An antibody Fv against a Ferrovum dehydratase

A lone arginine supplies the only basic side chain at this site, among aspartates, glutamines and hydrophobic groups spread over helices and an N-terminal loop. The target is 4a-hydroxytetrahydrobiopterin dehydratase from an unclassified Ferrovum, possibly one domain of it. All structures and binding effects described here are calculated, and none is measured.

Target sequence: MTQLLPLTDQDIAQALSQTLNNWSYVSQRLIRKWHTKNWLESMAVVNQISIIAEKEQHHPNLTIKYSEVIVELYTHDINAITRLDVILADAIEKDIQGIIN

Starting Fv: VH: DVQLQESGPSLVKPSQTLSLTCSVTGDSSSFEYWSWIRKFPGNRLEYMGFVNKNGRTYYNPSLKSRISITRDTSKNQYYLDLNSVTTEDTATYYCANSLFDYWGQGTLVTVSA VL: DIVLTQSPATLSVTPGNSVSLSCRASQSVLPFFHWYQQKSHESPRLLIKYISERASGIPSRFSGSGSGTDFTLSINSVETEDFGMYFCQQTLSDPFTFGGGTKLEIK

Here is the predicted structure of the unmutated complex.
């Protein structure tokens, strides 16, 4: 079993600058917001995120709005950002980019 | 600037505990992890573990039953204890910061009867 | 464990020429991939962090690049001070691991 280790602030900054440049780090959480056309598109985005999260066995907090989906990531067990959060964020970004563009 | 210096015995007998000290001078306020790394004969590097500013530790699973890393913040020092050593623990031991920007000079520890 | 395989094991080069050192990871490590230099009788020195960012004080002739599993350290116009050992490292997965090293030596 991989040990759940908090990422350093520098680790997080590098992930944000490289692969997660549309994400933000606020209050020890990775945050991503997508604008959507309508409720059905918001549900489509959430459904796809759910598939990815189940595959990675790591799950975000999700907020679904008529024209917006908000994703919040952290590792609950240690209340910090870990490599699991970065891995999931990258997977979500790549997959959802193909849906909304 | 920041400097790290390892100190401790250069020779340890099998089954004993290897104990090393890393002394940190200068401004280490940006450090998040206080790490130990070793280099075996033949140039193989092994990351041993760290202690963070909150006292949480990470240990390489290959060492976790034998290793302890602790800090004394008042002395700006941190320590490696490696129990039950064998000749296979012969290596140069380095202390380093979280990003490995700063390394100590290294200290060779030989485990021999 | 994530295995980092460096090649070649030894690289002979005439000063002034350019070289590339390879490191292949057994699985993706982005962005947690770093390069170190270690000269004889010295401690390791961080060269490149997070794939491509030069560490403080590192000359611009050093550059890093790569994708999820294949990484390259490039040295343009090798200088005599550059000879020594080079190691790659991943810090994505436990345990953090190093490659076996590439020795850069004078031809």
């Amino acid at each position: 079993m991989t040990q759940l280790l908090p990422l350093t602030d520098q680790d997080i900054a590098q992930a944000l600058s490289q692969t997660l440049n549309n994400w933000s780090y606020v209050s020890q959480r990775l945050i991503r917001k997508w604008h959507t056309k309508n409720w059905l598109e918001s549900m489509a985005v959430v459904n796809q995120i759910s598939i990815i999260a189940e595959k990675e066995q790591h799950h975000p907090n999700l907020t679904i709005k008529y024209s917006e989906v908000i994703v919040e990531l952290y590792t609950h067990d240690i209340n910090a950002i870990t490599r699991l959060d970065v891995i999931l964020a990258d997977a979500i970004e790549k997959d959802i980019q193909g849906i909304i563009n | 600037d920041v400097q790290l210096q390892e100190s401790g015995p250069s020779l340890v007998k099998p089954s004993q505990t290897l104990s090393l000290t890393c002394s940190v001078t200068g401004d280490s306020s940006s450090f998040e992890y206080w790490s130990w790394i070793r280099k075996f004969p033949g140039n193989r590097l092994e990351y041993m573990g760290f202690v963070n500013k909150n006292g949480r530790t990470y240990y390489n699973p290959s060492l976790k039953s034998r290793i302890s890393i602790t800090r004394d913040t008042s002395k700006n020092q941190y320590y490696l204890d490696l129990n039950s050593v064998t000749t296979e623990d012969t290596a140069t031991y380095y202390c380093a910061n979280s990003l490995f920007d700063y390394w100590g000079q290294g200290t060779l520890v030989t485990v021999s009867a | 464990d994530i295995v980092l395989t460096q090649s070649p094991a030894t690289l002979s080069v005439t000063p002034g020429n350019s070289v590339s050192l390879s490191c292949r990871a057994s699985q993706s490590v982005l962005p947690f991939f770093h390069w170190y230099q270690q000269k004889s009788h010295e401690s390791p020195r961080l060269l490149i962090k997070y794939i491509s960012e030069r560490a403080s004080g590192i000359p611009s002739r050093f550059s890093g690049s790569g994708s999820g599993t294949d990484f390259t350290l490039s040295i343009n116009s090798v200088e005599t001070e550059d000879f020594g050992m080079y190691f790659c490292q991943q810090t994505l997965s436990d345990p953090f691991t190093f490659g076996g090293g590439t020795k850069l030596e004078i031809k």

H: and L: mark the binder's heavy and light chains, each numbered sequentially rather than by an antibody scheme; unprefixed residues belong to the target. At the outset, the heavy chain lies along the loop from Gln3 to Thr8, while the light chain covers the helical face around Asp11 and reaches the arginine, Arg83. Each round is built on, and compared with, the working design, the best so far.

1. H:N52L/L:E53K/L:S93G is predicted to improve binding. In CDR-H2, H:Leu52 rests against Pro6, where asparagine had no steady partner. In CDR-L2, L:Lys53 only grazes Gln14, to which glutamate was hydrogen-bonded, and in CDR-L3, glycine gives up a faint contact with Arg83. Leucine against a proline ring is a plausible hydrophobic gain, but the three effects cannot be separated. All three enter the working design.

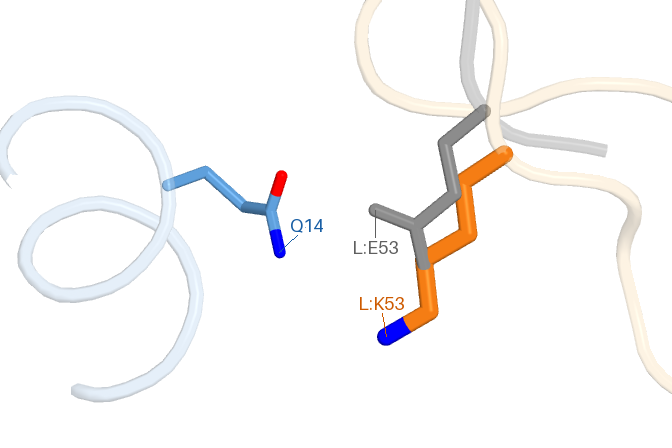
L:E53K beside Gln14, with the old side chain gray, the new one orange and target residues blue, as in all the close-ups. Here and below, any dashes link polar atoms that lie close in one sampled model; a bond that most other predictions lack is treated as absent in the text.

2. With L:P31F in CDR-L1, the modelled interface improves. Proline lay against Ala15 and Gln18; phenylalanine keeps Ala15 and reaches Gln14 and Val86. Neighboring L:Phe32 gains contact with Arg83, although the L:Tyr50 backbone loses a hydrogen bond to Gln18. The larger ring probably helps by covering nonpolar surface between two helices. The substitution is carried forward.

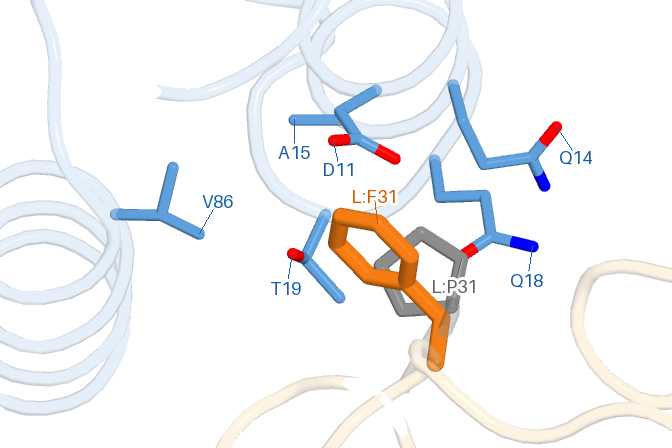
L:P31F with Gln14, Ala15, Gln18 and Val86.

3. L:Y50F/L:D94E is expected to hurt binding severely. In CDR-L2, phenylalanine preserves the packing on Gln10, Asp11 and Gln14 but, lacking a hydroxyl, loses the hydrogen bonds to the Asp11 side chain and backbone. In CDR-L3, L:Asp94 bonded to Gln3 and touched Leu5, whereas the longer glutamate merely brushes the N-terminal loop. Both conservative changes thus remove polar anchors, and either could account for the loss. The pair is discarded.

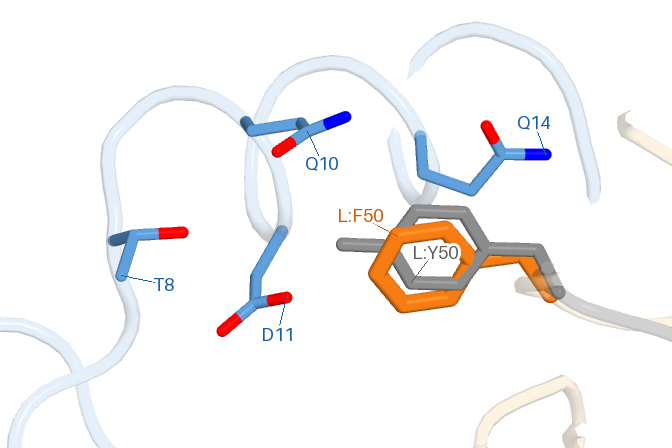
L:Y50F with Gln10, Asp11 and Gln14.

4. Predicted binding is greatly reduced by H:L52A/L:F31Y/L:Y50N. The substitutions affect a light touch on Pro6, the ring against Ala15 and Val86, and the tyrosine bonded to Asp11. No reliable bound arrangement emerges, so new contacts cannot be assigned. Asparagine is probably too short to replace both the ring and the hydroxyl of L:Tyr50, but its share of the effect is unknown. None is retained.

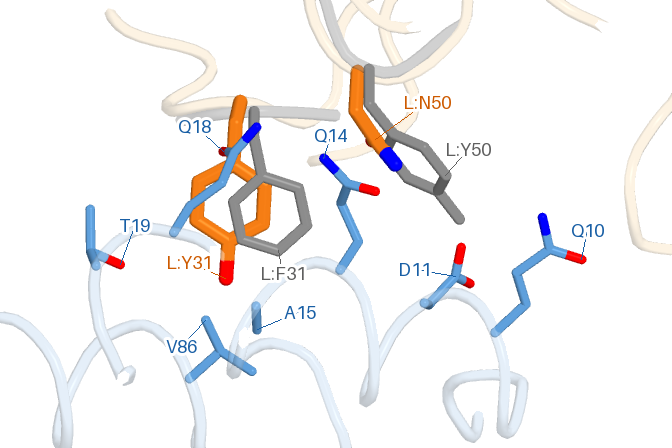
L:F31Y/L:Y50N with Gln10, Asp11, Gln14, Ala15 and Val86.

5. H:R56K, in CDR-H2, leaves predicted binding essentially unchanged. Arginine leans on Ile78, while lysine keeps the charge but scarcely reaches that residue. The contact with Ile78 therefore seems to contribute little. The working design keeps arginine.

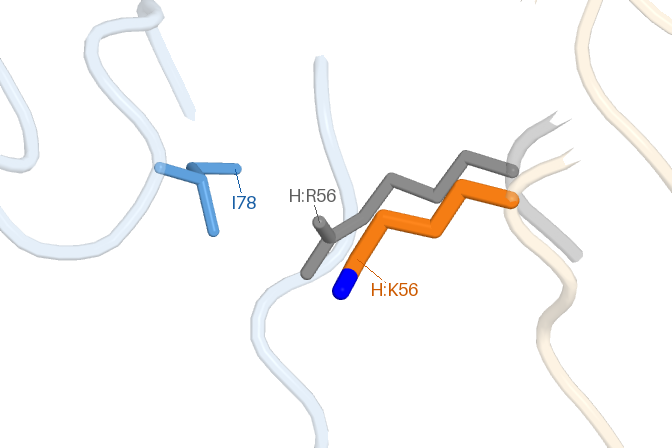
H:R56K beside Ile78.

6. After L:K53N, the modelled interface is about as good as before. Lysine in the working design both packs against Gln14 and hydrogen-bonds to it; asparagine retains the bond alone. Elsewhere, H:Arg56 leaves Ile78. A neutral amide apparently serves Gln14 as well as a charged amine does, but with no gain, lysine stays.

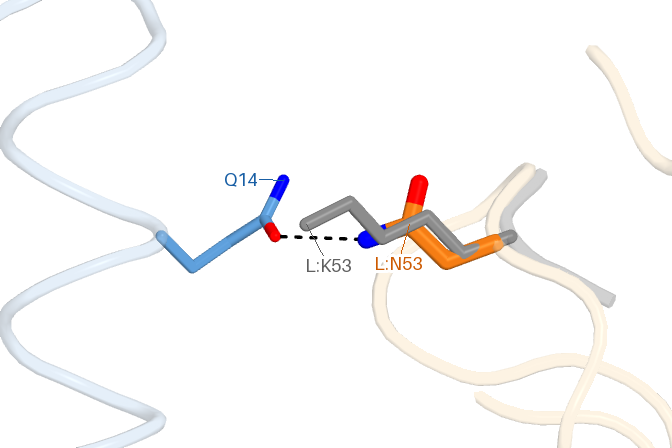
L:K53N beside Gln14.

7. L:G93R is predicted to impair binding. This CDR-L3 glycine hardly met Leu5; arginine packs against Ile87, and L:Leu30 gains contact with Asp90. Across the interface, however, H:Glu32 loses its hydrogen bond to the Asp9 backbone, and H:Tyr33 moves from Thr8 to Leu5. A bulky cation near Arg83 may disturb the seating of the Fv by more than its new contact repays. Glycine remains.

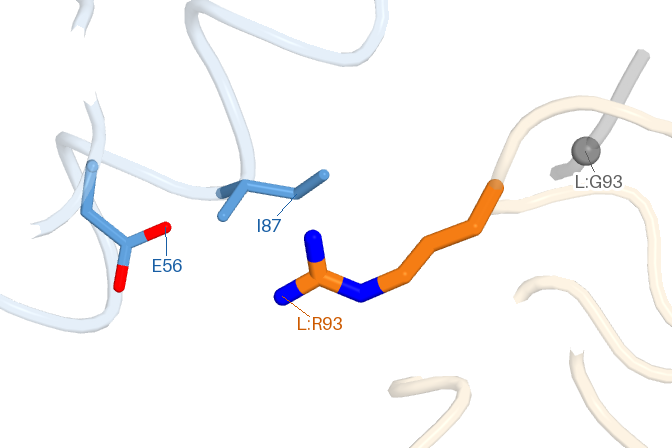
L:G93R with Glu56 and Ile87 of the target.

8. The modelled interface deteriorates with H:Y58F/L:F31Y/L:D94L. In CDR-H2, H:Tyr58 lay along Gln3 to Pro6 and bonded to the Leu4 backbone; phenylalanine only skims Thr2 and Gln3. Leucine at L:94 cannot form aspartate's hydrogen bonds to Gln3. L:Tyr31 gains a bond to Thr19 and contact with Gln18, but leaves Val86. A looser hold on the N-terminal loop is one likely cost, and the set is dropped.

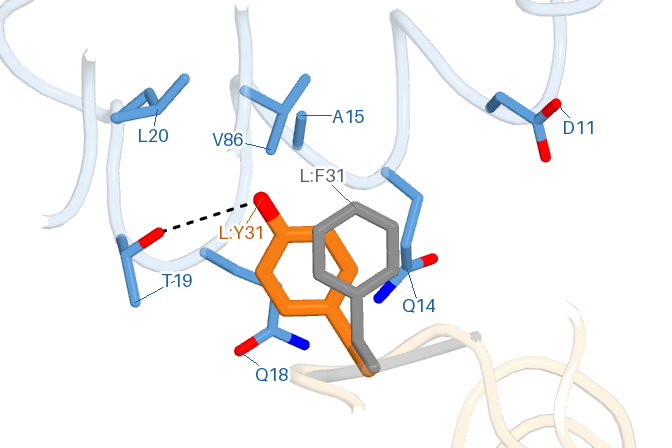
L:F31Y with Gln14, Ala15, Gln18, Thr19 and Val86.

9. H:R56Q is expected neither to help nor to hurt appreciably. Glutamine gives up the contact with Ile78 and finds no lasting replacement. Together with round 5, this suggests that neither that contact nor the positive charge matters much in the current arrangement. Arginine is again kept.

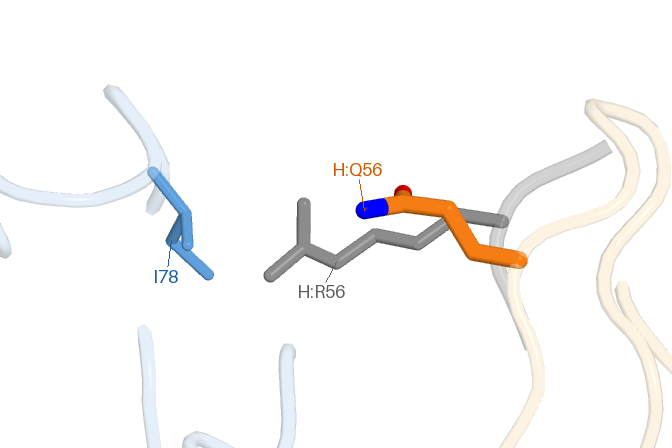
H:R56Q beside Ile78.

10. Predicted binding is improved by H:Y58A/L:P95M. Alanine surrenders the tyrosine's packing from Gln3 to Pro6 and its bond to Leu4, and touches Met1 instead. In CDR-L3, L:Met95 also meets Met1, where proline had no steady contact, and H:Tyr47 and H:Phe50 join them. Removing a large ring and adding a flexible nonpolar chain appears to create a pocket between the two chains for the terminal methionine. Neither substitution is tested alone, and both join the working design.

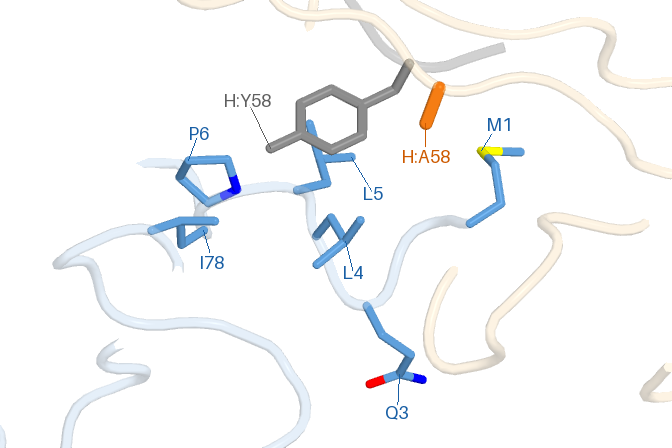
H:Y58A with Met1, Gln3, Leu4, Leu5 and Pro6.

11. L:F31R/L:F32Y/L:D94E is predicted to impair binding greatly. Before the change, L:Phe31 covers Gln14, Ala15 and Val86, L:Phe32 lies against Leu7, Asp11 and Arg83, and L:Asp94 now bonds to the backbone of Met1 and Thr2. The variant has no dependable modelled placement. Added polarity on partly hydrophobic surface and a longer acid at the terminus are both possible causes. The working design stands.

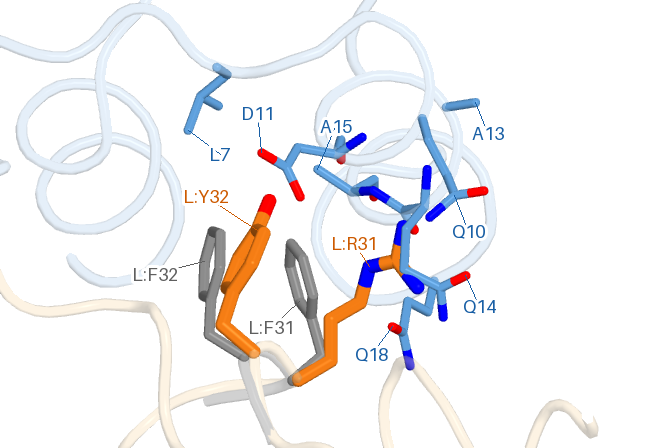
L:F31R/L:F32Y laid onto the earlier design's pose, with Leu7, Asp11, Gln14 and Ala15.

12. With H:E32K in CDR-H1, predicted binding is reduced. Glutamate sits close to the like-charged Asp9, so a charge reversal might seem favorable, but it also accepts a hydrogen bond from the Asp9 backbone. Lysine cannot accept that bond, forms no salt bridge, and keeps only the packing on Thr8. Light-chain contacts with Met1, Gln10 and Ile87 also lapse. The backbone bond seems to outweigh the repulsion, and glutamate stays.

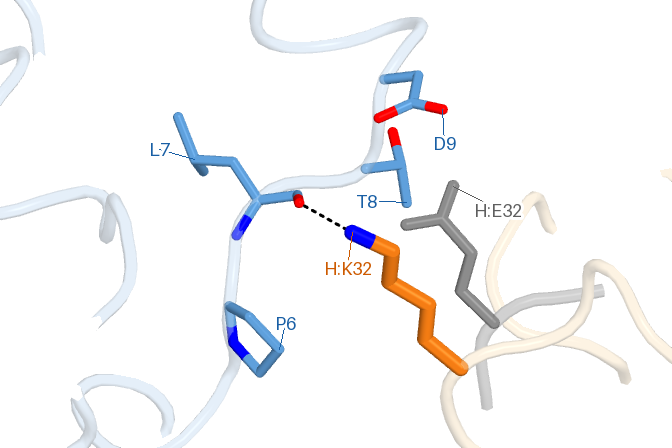
H:E32K with Thr8 and Asp9.

13. H:R56M is expected to hurt binding. In the present working design, arginine touches Ile78 and also hydrogen-bonds to the Leu4 backbone, as H:Tyr58 once did. Methionine packs against Leu4 but has no side-chain donor. The earlier tolerance of lysine and glutamine may reflect their polarity, or the fact that tyrosine then supplied this bond. Methionine is not adopted.

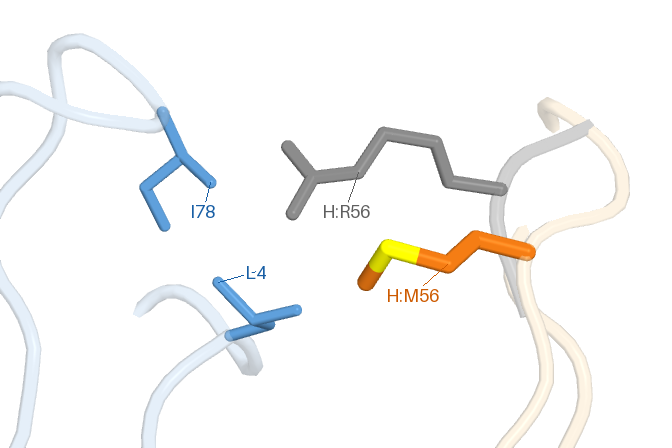
H:R56M with Leu4 and Ile78.

14. Under H:S98I/L:F31Y/L:F32G, the modelled interface deteriorates sharply. In CDR-H3, isoleucine loses serine's marginal contact with Thr8. L:Tyr31 keeps the phenylalanine's partners and adds Asp11, but glycine at L:32 abandons Leu7, Asp11 and Arg83. The Fv shifts, gaining a salt bridge from L:Asp94 to Arg83 while losing the H:Glu32 bond to Asp9. The space left by the missing ring is a likely, though unisolated, cause. All three are set aside.

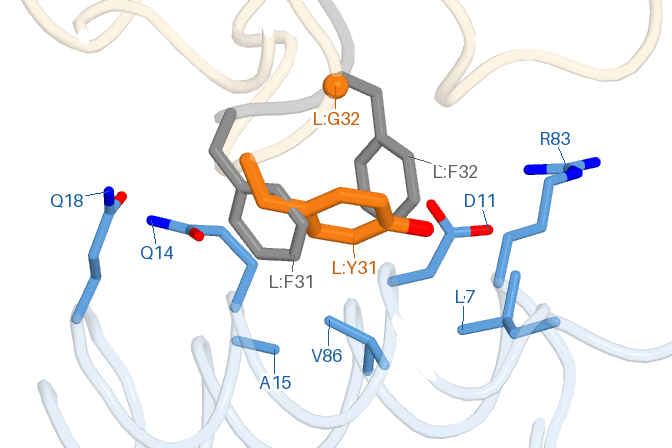
L:F31Y/L:F32G with Leu7, Asp11, Ala15, Arg83 and Val86.

15. H:A58W/L:L92Q reduces predicted binding. Tryptophan contacts Gln3 in place of Met1, while L:Asp94 loses its packing on Met1 and the L:Gly93 backbone its bond to Thr2. In CDR-L3, glutamine retains Ile87 but loses leucine's contact with Arg83. The large ring may crowd the methionine pocket, although the polar replacement at L:92 could also contribute. Neither is carried forward.

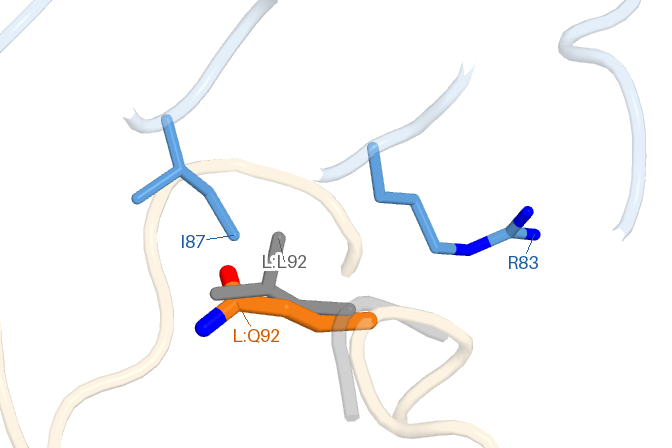
L:L92Q with Arg83 and Ile87.

16. For L:F31Y/L:K49Y/L:F96W, predicted binding is much reduced. L:Tyr31 keeps Ala15 and reaches Thr19 but leaves Gln14 and Val86. Tyrosine at framework position L:49 loses lysine's packing and hydrogen bond to Gln10. In CDR-L3, L:Phe96 fitted against Thr2, Leu5 and Arg83, whereas tryptophan makes only glancing contact with Thr2 and Arg83. Each larger side chain engages less of the target, suggesting a poorer fit, and the working design is kept.

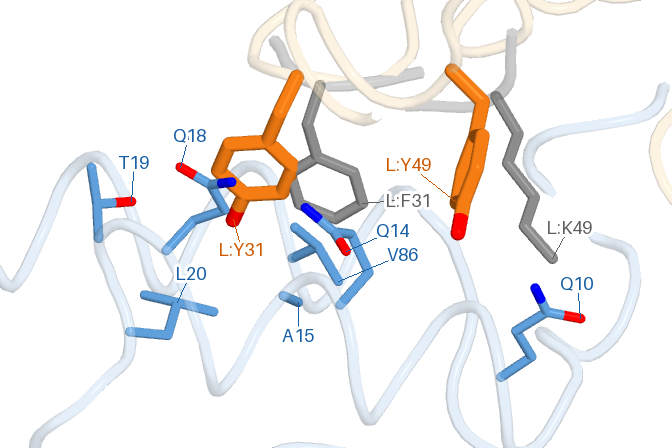
L:F31Y/L:K49Y with Gln10, Gln14, Ala15, Thr19 and Val86.

The best design overall comes from round 10 and carries H:N52L/H:Y58A/L:P31F/L:E53K/L:S93G/L:P95M. Its interface is modelled with confidence, and its predicted binding is greatly improved over the start.

Final Fv: VH: DVQLQESGPSLVKPSQTLSLTCSVTGDSSSFEYWSWIRKFPGNRLEYMGFVLKNGRTAYNPSLKSRISITRDTSKNQYYLDLNSVTTEDTATYYCANSLFDYWGQGTLVTVSA VL: DIVLTQSPATLSVTPGNSVSLSCRASQSVLFFFHWYQQKSHESPRLLIKYISKRASGIPSRFSGSGSGTDFTLSINSVETEDFGMYFCQQTLGDMFTFGGGTKLEIK

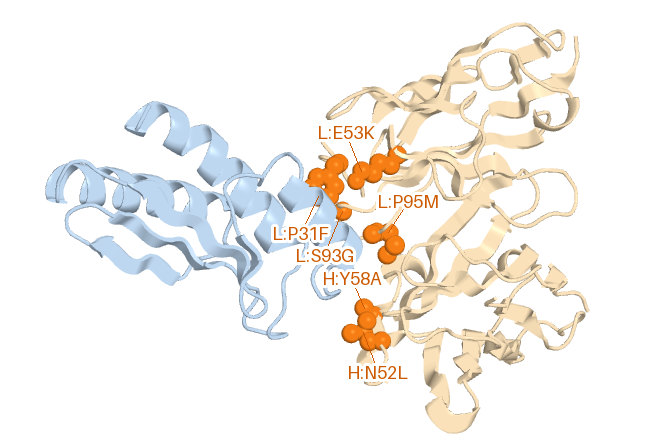
The final complex, with the target pale blue, the binder pale orange and side chains that differ from the start as orange spheres.

On the helices, the predictions favor phenylalanine at L:31 over Ala15 and Val86, the one gain traced to a single substitution. They also support keeping L:Phe32 against Leu7 and Arg83, L:Leu92 beside Ile87, L:Tyr50 bonded to Asp11 and L:Lys49 bonded to Gln10, although these were changed only in combinations. For Gln14, either lysine or asparagine at L:53 suffices.

Along the N-terminal loop, the predictions favor a nonpolar pocket for Met1, with a small H:58 and methionine at L:95, flanked by L:Phe96 on Leu5 and H:Leu52 on Pro6. The target's exposed backbone calls for polar partners: L:Asp94 for Met1 and Thr2, a donor at H:56 for Leu4, and an acceptor at H:32 for Asp9.

The predictions disfavor lysine at H:32, methionine at H:56 and arginine in place of L:Gly93. Every combination that replaces L:Tyr50, L:Phe32 or L:Asp94 also fares worse, as does every one containing tyrosine at L:31, though none of these is tested alone. Added bulk or charge is not expected to help when it displaces a well-placed ring or hydrogen bond.